A nanobody against a bacterial Aha1-like protein

The starting design is a 116-residue nanobody that rests mainly through its CDR2 and CDR3 loops on the target, a bacterial Activator of Hsp90 ATPase homologue 1/2-like C-terminal domain-containing protein.

Target sequence: MDELKITTEFDVPPEQVYKAWLSSKLHSEMTGVACEISGKVGGKFRAGDGYIEGVTVELEPNRRIVQKWRSKDFPADAPDSTVEILLFPIDDDGCLFQLFHTGLPAGDGDDYLEGWEEHYLEPMREFFGEFEY

Starting design: EVQLVESGGGLVQAGGSLGLSCSASGLTVSRNGSGWYRQAPGKQREFVARINRYGETEYADTVKGRFTISRDNAKNTVYLQMNSLKPEDTAVYYCSSVSHGIAEYWGQGTLVTVSS

Backbone model:
Amino acid sequence: MDELKITTEFDVPPEQVYKAWLSSKLHSEMTGVACEISGKVGGKFRAGDGYIEGVTVELEPNRRIVQKWRSKDFPADAPDSTVEILLFPIDDDGCLFQLFHTGLPAGDGDDYLEGWEEHYLEPMREFFGEFEY
Amino acid sequence: EVQLVESGGGLVQAGGSLGLSCSASGLTVSRNGSGWYRQAPGKQREFVARINRYGETEYADTVKGRFTISRDNAKNTVYLQMNSLKPEDTAVYYCSSVSHGIAEYWGQGTLVTVSS
Repeated sequence: MDELKITTEFDVPPEQVYKAWLSSKLHSEMTGVACEISGKVGGKFRAGDGYIEGVTVELEPNRRIVQKWRSKDFPADAPDSTVEILLFPIDDDGCLFQLFHTGLPAGDGDDYLEGWEEHYLEPMREFFGEFEY
Repeated sequence: EVQLVESGGGLVQAGGSLGLSCSASGLTVSRNGSGWYRQAPGKQREFVARINRYGETEYADTVKGRFTISRDNAKNTVYLQMNSLKPEDTAVYYCSSVSHGIAEYWGQGTLVTVSS
């Protein structure tokens, strides 16, 4: 199995990041991919035509999200992976964002890290926007 | 920018064969999963075939044994070989590929018409 860790910051408070992650509407706008998310423990989620799917297994409001996560690109016999998101307030209006993706297929960690950066972090930085001139 | 362009659609008689191609740019089919889907008039889009980044294949029951998905890494192209075609295979066929296992992209589709 393989794993990855992402640490970054956003110029919005943790509650905005938490809300966006768990909202079908906001998550879809944030990533540019249609997503269906039941934002509760035991709730299922899927992205695209179900190429990504999983279930939310733990929530701590505005602080922590844990989801079982699977791509159809996983080997047929591979178990679901786990995505854990931790959110910490920084300064008056910011958020320290940590994402841990564990239980990935062996050898794939770096590729999924590139995918998270390209398809999530870059769009999220734009979505949460630093300013309004 | 990821682009997928299907080709090879057309009119073919029942029992015949037809090969579809999906040319990819902006992603590498050897390292990303790809698939074929189809949509008949008045019906929902349905899964046809998939090949993951490991080369493992999956087929819908309705096409198993008749269709073969493959890829050519040198041409960055995914193929669907369709044999023993039936009128029920008439549909617009769509290629898909998934960047980094996370983001799914779609082609514009190519029409396949199977006459009896």

Numbering is sequential along each chain and follows no antibody scheme. In CDR2, binder R53 forms salt bridges with target D73, D108 and D111, while its neighbors lie along the target loop from K72 to A76. In CDR3, binder H100 hydrogen-bonds to target D111, and binder I102 sits in a largely aromatic pocket formed by target W69, Y112, G115, W116, H119 and Y120. All structures and changes in binding described here are computed, not measured.

Step 1. What does H100Y do to the starting design?

Prediction: It is predicted to be very harmful. Histidine hydrogen-bonds to both the side chain and backbone of target D111 and lies against target E114 and G115. The variant cannot be placed reliably, so a poor fit of the larger ring against this helix is only an inference.

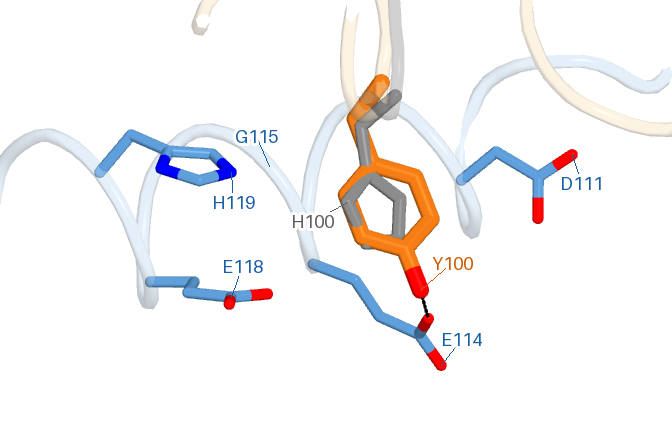
H100Y beside target D111, E114 and G115, with the old side chain gray, the new one orange and target residues blue. In every panel, a dashed line is a polar contact in that particular model; a bond that most other predictions lack is treated as absent in the text.

Step 2. How do H100F and E104I fare together?

Prediction: This variant is expected to be a weaker binder. Phenylalanine meets the target's aromatic pocket but cannot keep histidine's hydrogen bonds. Isoleucine only grazes target G48, giving up a backbone hydrogen bond to target D49 and contact with Y51. Binder R53 also loses its salt bridge to target D73. Either substitution could be responsible.

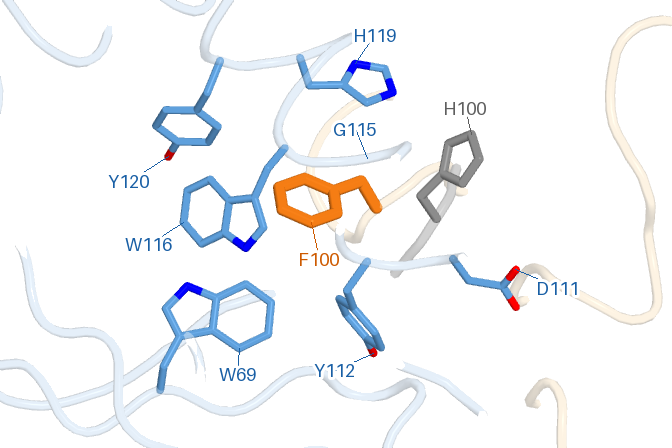
H100F with target D111, Y112, W116 and Y120.

Step 3. What follows from Y54F with A103L?

Prediction: The pair is predicted to be severely damaging, and no dependable pose emerges. Y54F removes the hydroxyl that bonds to target D108, while A103L adds bulk beside target H119. Their effects cannot be separated.

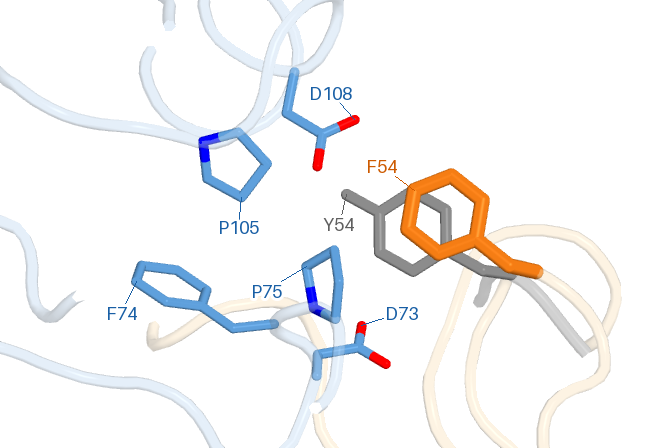
Y54F laid onto the earlier pose, near target F74, P75 and D108.

Step 4. What happens with R53K and Y54T in CDR2?

Prediction: A far weaker binder is expected, with no clear placement on the target. Lysine keeps the charge but may not span three aspartates as arginine's broad tip does. Threonine is probably too short to cover target F74 and P75 and reach D108.

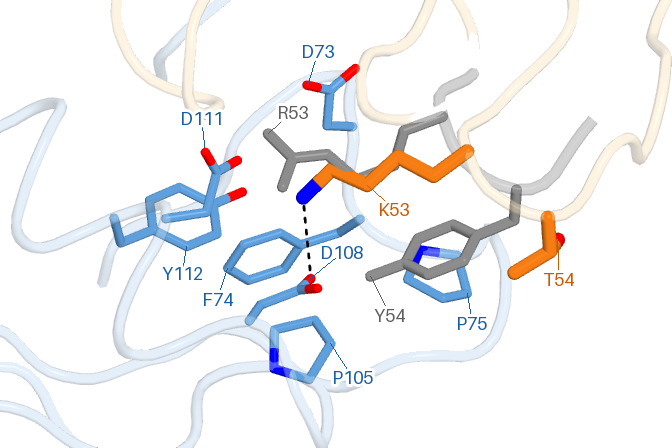
R53K and Y54T with target D73, F74, P75, D108 and D111.

Step 5. How does the design respond to R53Y and I102T?

Prediction: Together they are predicted to be very harmful. The pose is uncertain, but chemistry suggests two costs: tyrosine cannot form arginine's salt bridges, and threonine brings a smaller, polar side chain to the aromatic pocket.

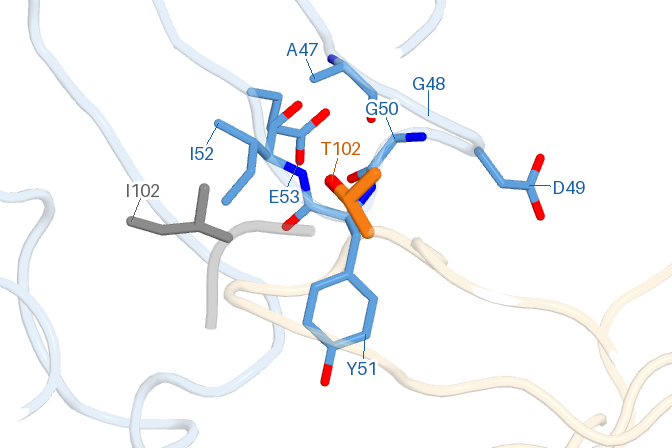
I102T laid onto the earlier pose, with target residues A47 through E53.

Step 6. What does I102M do alone?

Prediction: It is predicted to be helpful, and the variant becomes the running best. Methionine keeps the contacts with target W69, Y112, G115, W116 and Y120, dropping only H119. The contacts alone do not explain the gain, though a flexible, unbranched chain may settle more easily among the rings.

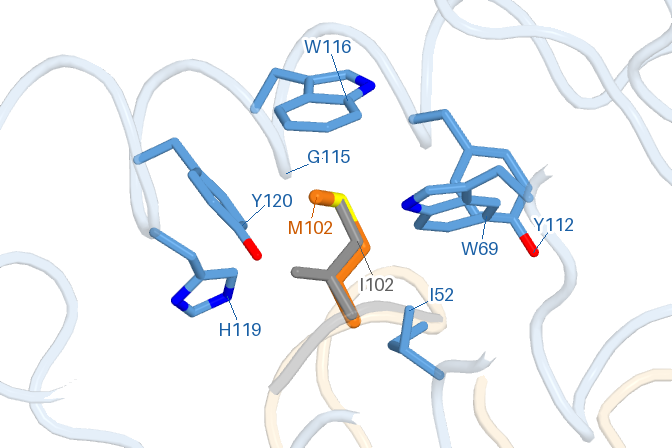
I102M among target W69, Y112, W116 and Y120.

Step 7. With M102 carried forward, what is the effect of H100N?

Prediction: The result is expected to be a weaker binder. In the running best, histidine hydrogen-bonds to target D111 and E118. Asparagine still touches target D111 and G115 but makes none of those bonds, perhaps for lack of reach. Binder S99 and Y105 also lose interactions with target H119.

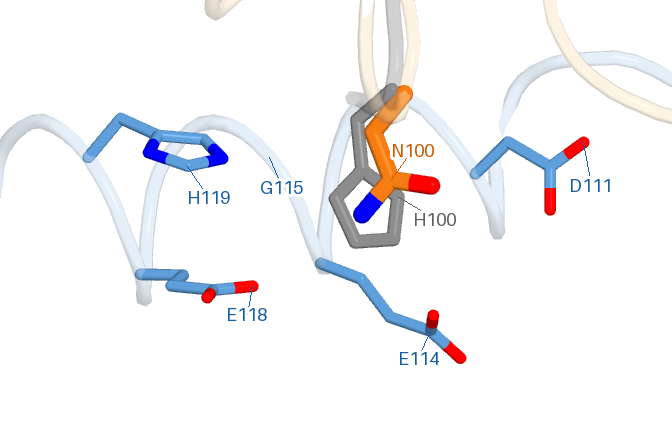
H100N beside target D111, G115 and E118.

Step 8. What about R31K combined with G101R?

Prediction: This is predicted to be highly damaging, and the complex cannot be modelled with confidence. Beforehand, binder R31 in CDR1 forms a salt bridge with target D111, and the backbone of binder G101 bonds to target S71. There may be no room for arginine at that point in CDR3, although R31K could contribute too.

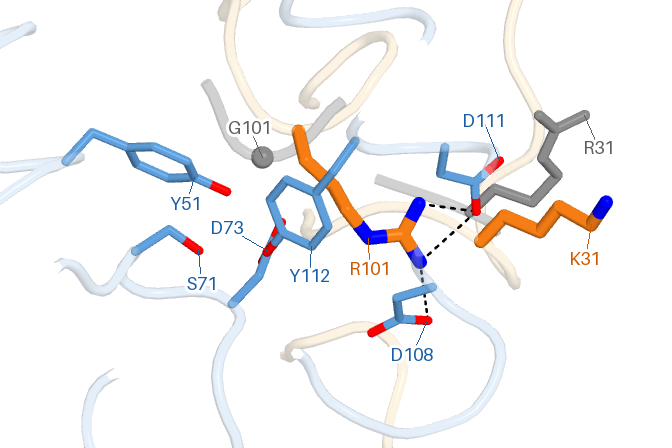
G101R and R31K with target Y51, S71, D73 and D111.

Step 9. How does R53Y fare alongside A103P?

Prediction: The variant is expected to be a much weaker binder and has no reliable pose. Tyrosine again removes the charge facing the target's aspartates, while proline may distort CDR3 beside target H119. Neither substitution is tested alone.

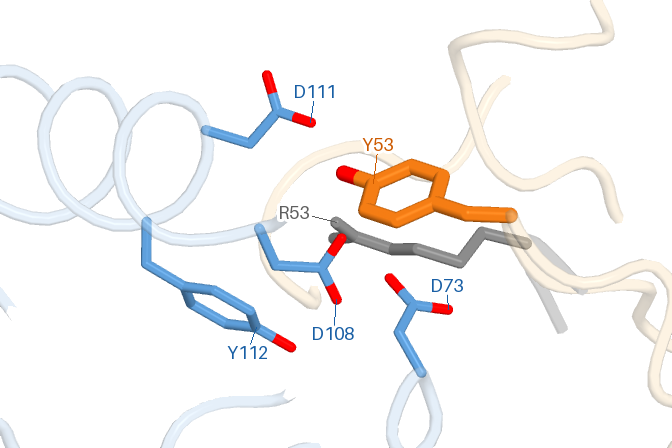
R53Y with target D73, D108, D111 and Y112.

Step 10. What does N52D change?

Prediction: It is predicted to be very harmful. Asparagine lies against target D73 and hydrogen-bonds to the backbone of target F74, whereas aspartate holds no lasting contact. Next door, binder R53 loses its backbone bond to target D73, and binder Y54 leaves target F74. Charge repulsion and the loss of a hydrogen-bond donor are likely causes.

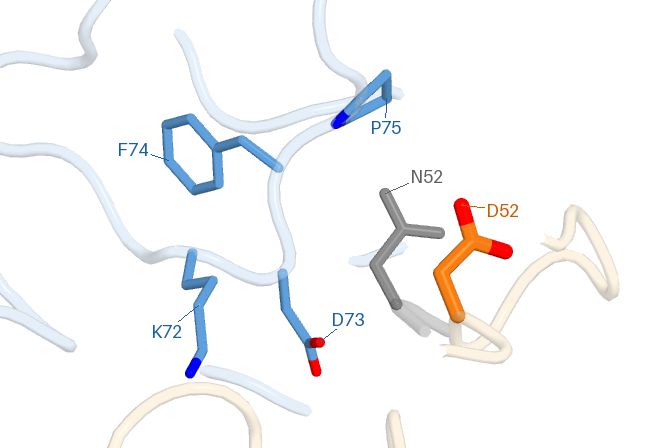
N52D beside target K72, D73, F74 and P75.

Step 11. What comes of S99G with E104W?

Prediction: The combination is predicted to be damaging. Tryptophan spreads over target V33, A47, G48, Y51 and I52, but glycine gives up serine's hydrogen bond to target H119. Binder H100 also loses its bonds to target E118 and the D111 backbone. The added packing apparently does not repay these losses.

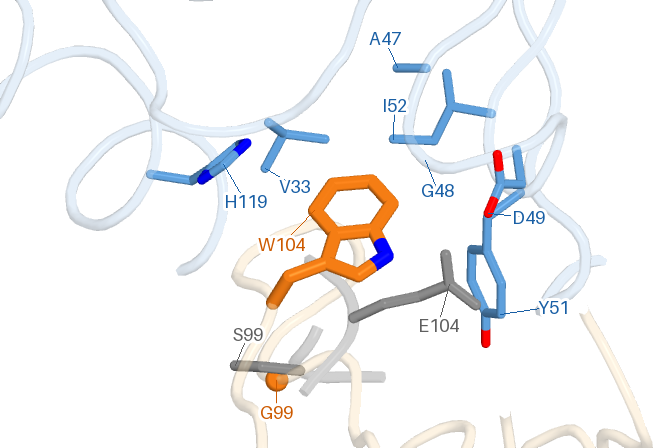
E104W and S99G with target V33, Y51, I52 and H119.

Step 12. How do Y54F and M102F compare with the running best?

Prediction: They are expected to give a far weaker binder. Binder F102 occupies the pocket and adds target I52 and H119, but the nanobody shifts. Binder F54 has no stable contact, and binder G33 and N52 lose interactions with target D73. The rigid ring in the pocket, the missing hydroxyl or both may displace CDR2.

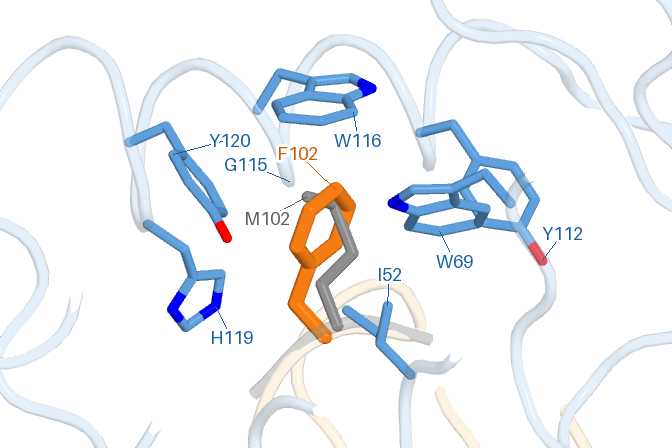
M102F among target I52, W69, Y112, W116 and Y120.

Step 13. What does G33L do in CDR1?

Prediction: It is predicted to be harmful. Leucine keeps the backbone bond to target D73 and adds contact with target K72, and binder Y37 gains a bond to target D49. However, binder G101 loses its backbone bond to target S71, suggesting that the extra bulk nudges CDR3 out of place.

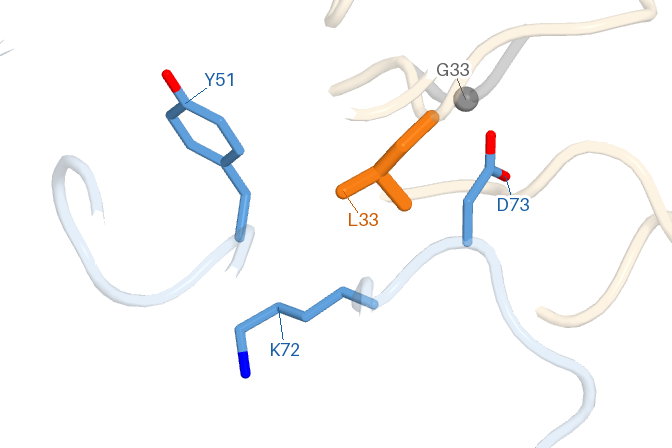
G33L near target Y51, K72 and D73.

Step 14. What happens with A103R and Y105L?

Prediction: The pair is predicted to be advantageous, and both join the running best. Arginine keeps alanine's contact with target H119 and adds a hydrogen bond to the backbone of target T31. Leucine gives up tyrosine's contact with target H119, and binder R31 loses its salt bridge to target D111. The new bond is a plausible source of the gain, but its share is unknown.

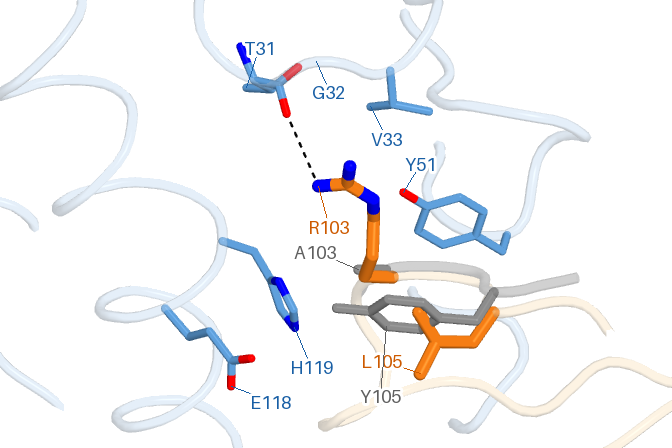
A103R and Y105L with target T31, V33 and H119.

Step 15. What is the effect of adding T57I and E104P?

Prediction: This variant is expected to be a stronger binder and becomes the running best. Binder position 57 has no lasting target contact before or after. Proline rests on target G48 instead of Y51 and removes a negative charge near target D49, which may relieve repulsion. Elsewhere, binder N52 gains a bond to the backbone of target K72, and binder Y54 and S99 add packing against target D73 and H119, respectively. Neither substitution can be credited alone.

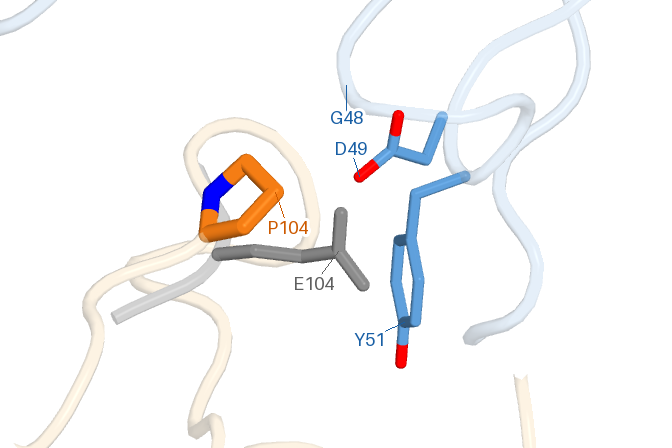
E104P beside target G48, D49 and Y51.

Step 16. How does R50Q fare?

Prediction: It is predicted to be severely damaging. Arginine sits near the like charge of target K72, yet packs against both that residue and target Y51. Glutamine only brushes them, binder N52 loses its bond to the target K72 backbone, and binder E56 loses packing on target A76. Arginine's packing seems to outweigh any repulsion.

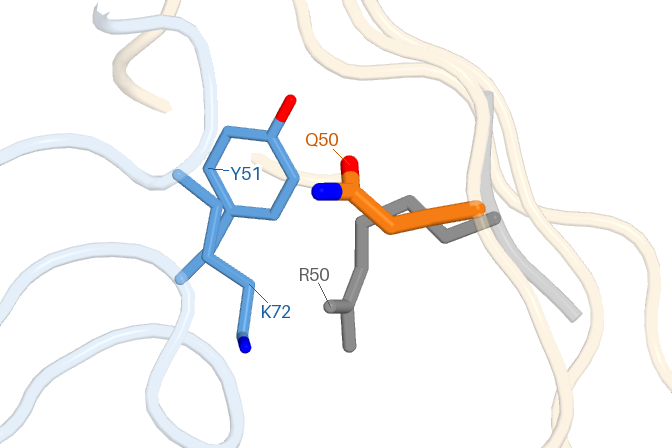
R50Q beside target Y51 and K72.

The best design overall carries T57I, I102M, A103R, E104P and Y105L. It is expected to be a much stronger binder than the starting design, and its interface is modelled with confidence.

Final design: EVQLVESGGGLVQAGGSLGLSCSASGLTVSRNGSGWYRQAPGKQREFVARINRYGEIEYADTVKGRFTISRDNAKNTVYLQMNSLKPEDTAVYYCSSVSHGMRPLWGQGTLVTVSS

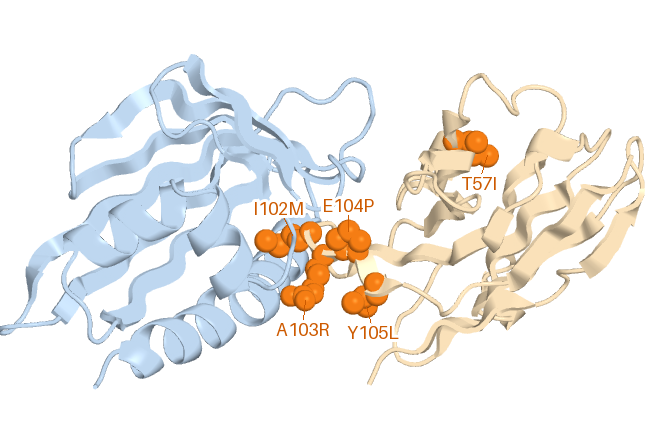
The final complex, with the target pale blue, the binder pale orange and side chains that differ from the start as orange spheres.

In CDR2, the predictions favor a long arginine at binder position 50 against target Y51 and K72, and a neutral hydrogen-bond donor, asparagine, at binder position 52 beside target D73. They also favor keeping binder R53 among the target's aspartates and binder Y54 bonded to target D108, though these two are changed only in pairs.

In CDR3, they favor histidine at 100 for its bonds to the target's acidic helix, and flexible, hydrophobic methionine at 102 for the aromatic pocket. On paired evidence, they support keeping binder S99 and G101, with arginine at 103 reaching the target backbone and uncharged proline at 104. They argue against an acid at binder position 52, bulk at 33, and tyrosine, phenylalanine or asparagine at 100. Extra packing is generally a poor trade in these models when it costs the hydrogen bonds that hold both loops on the target.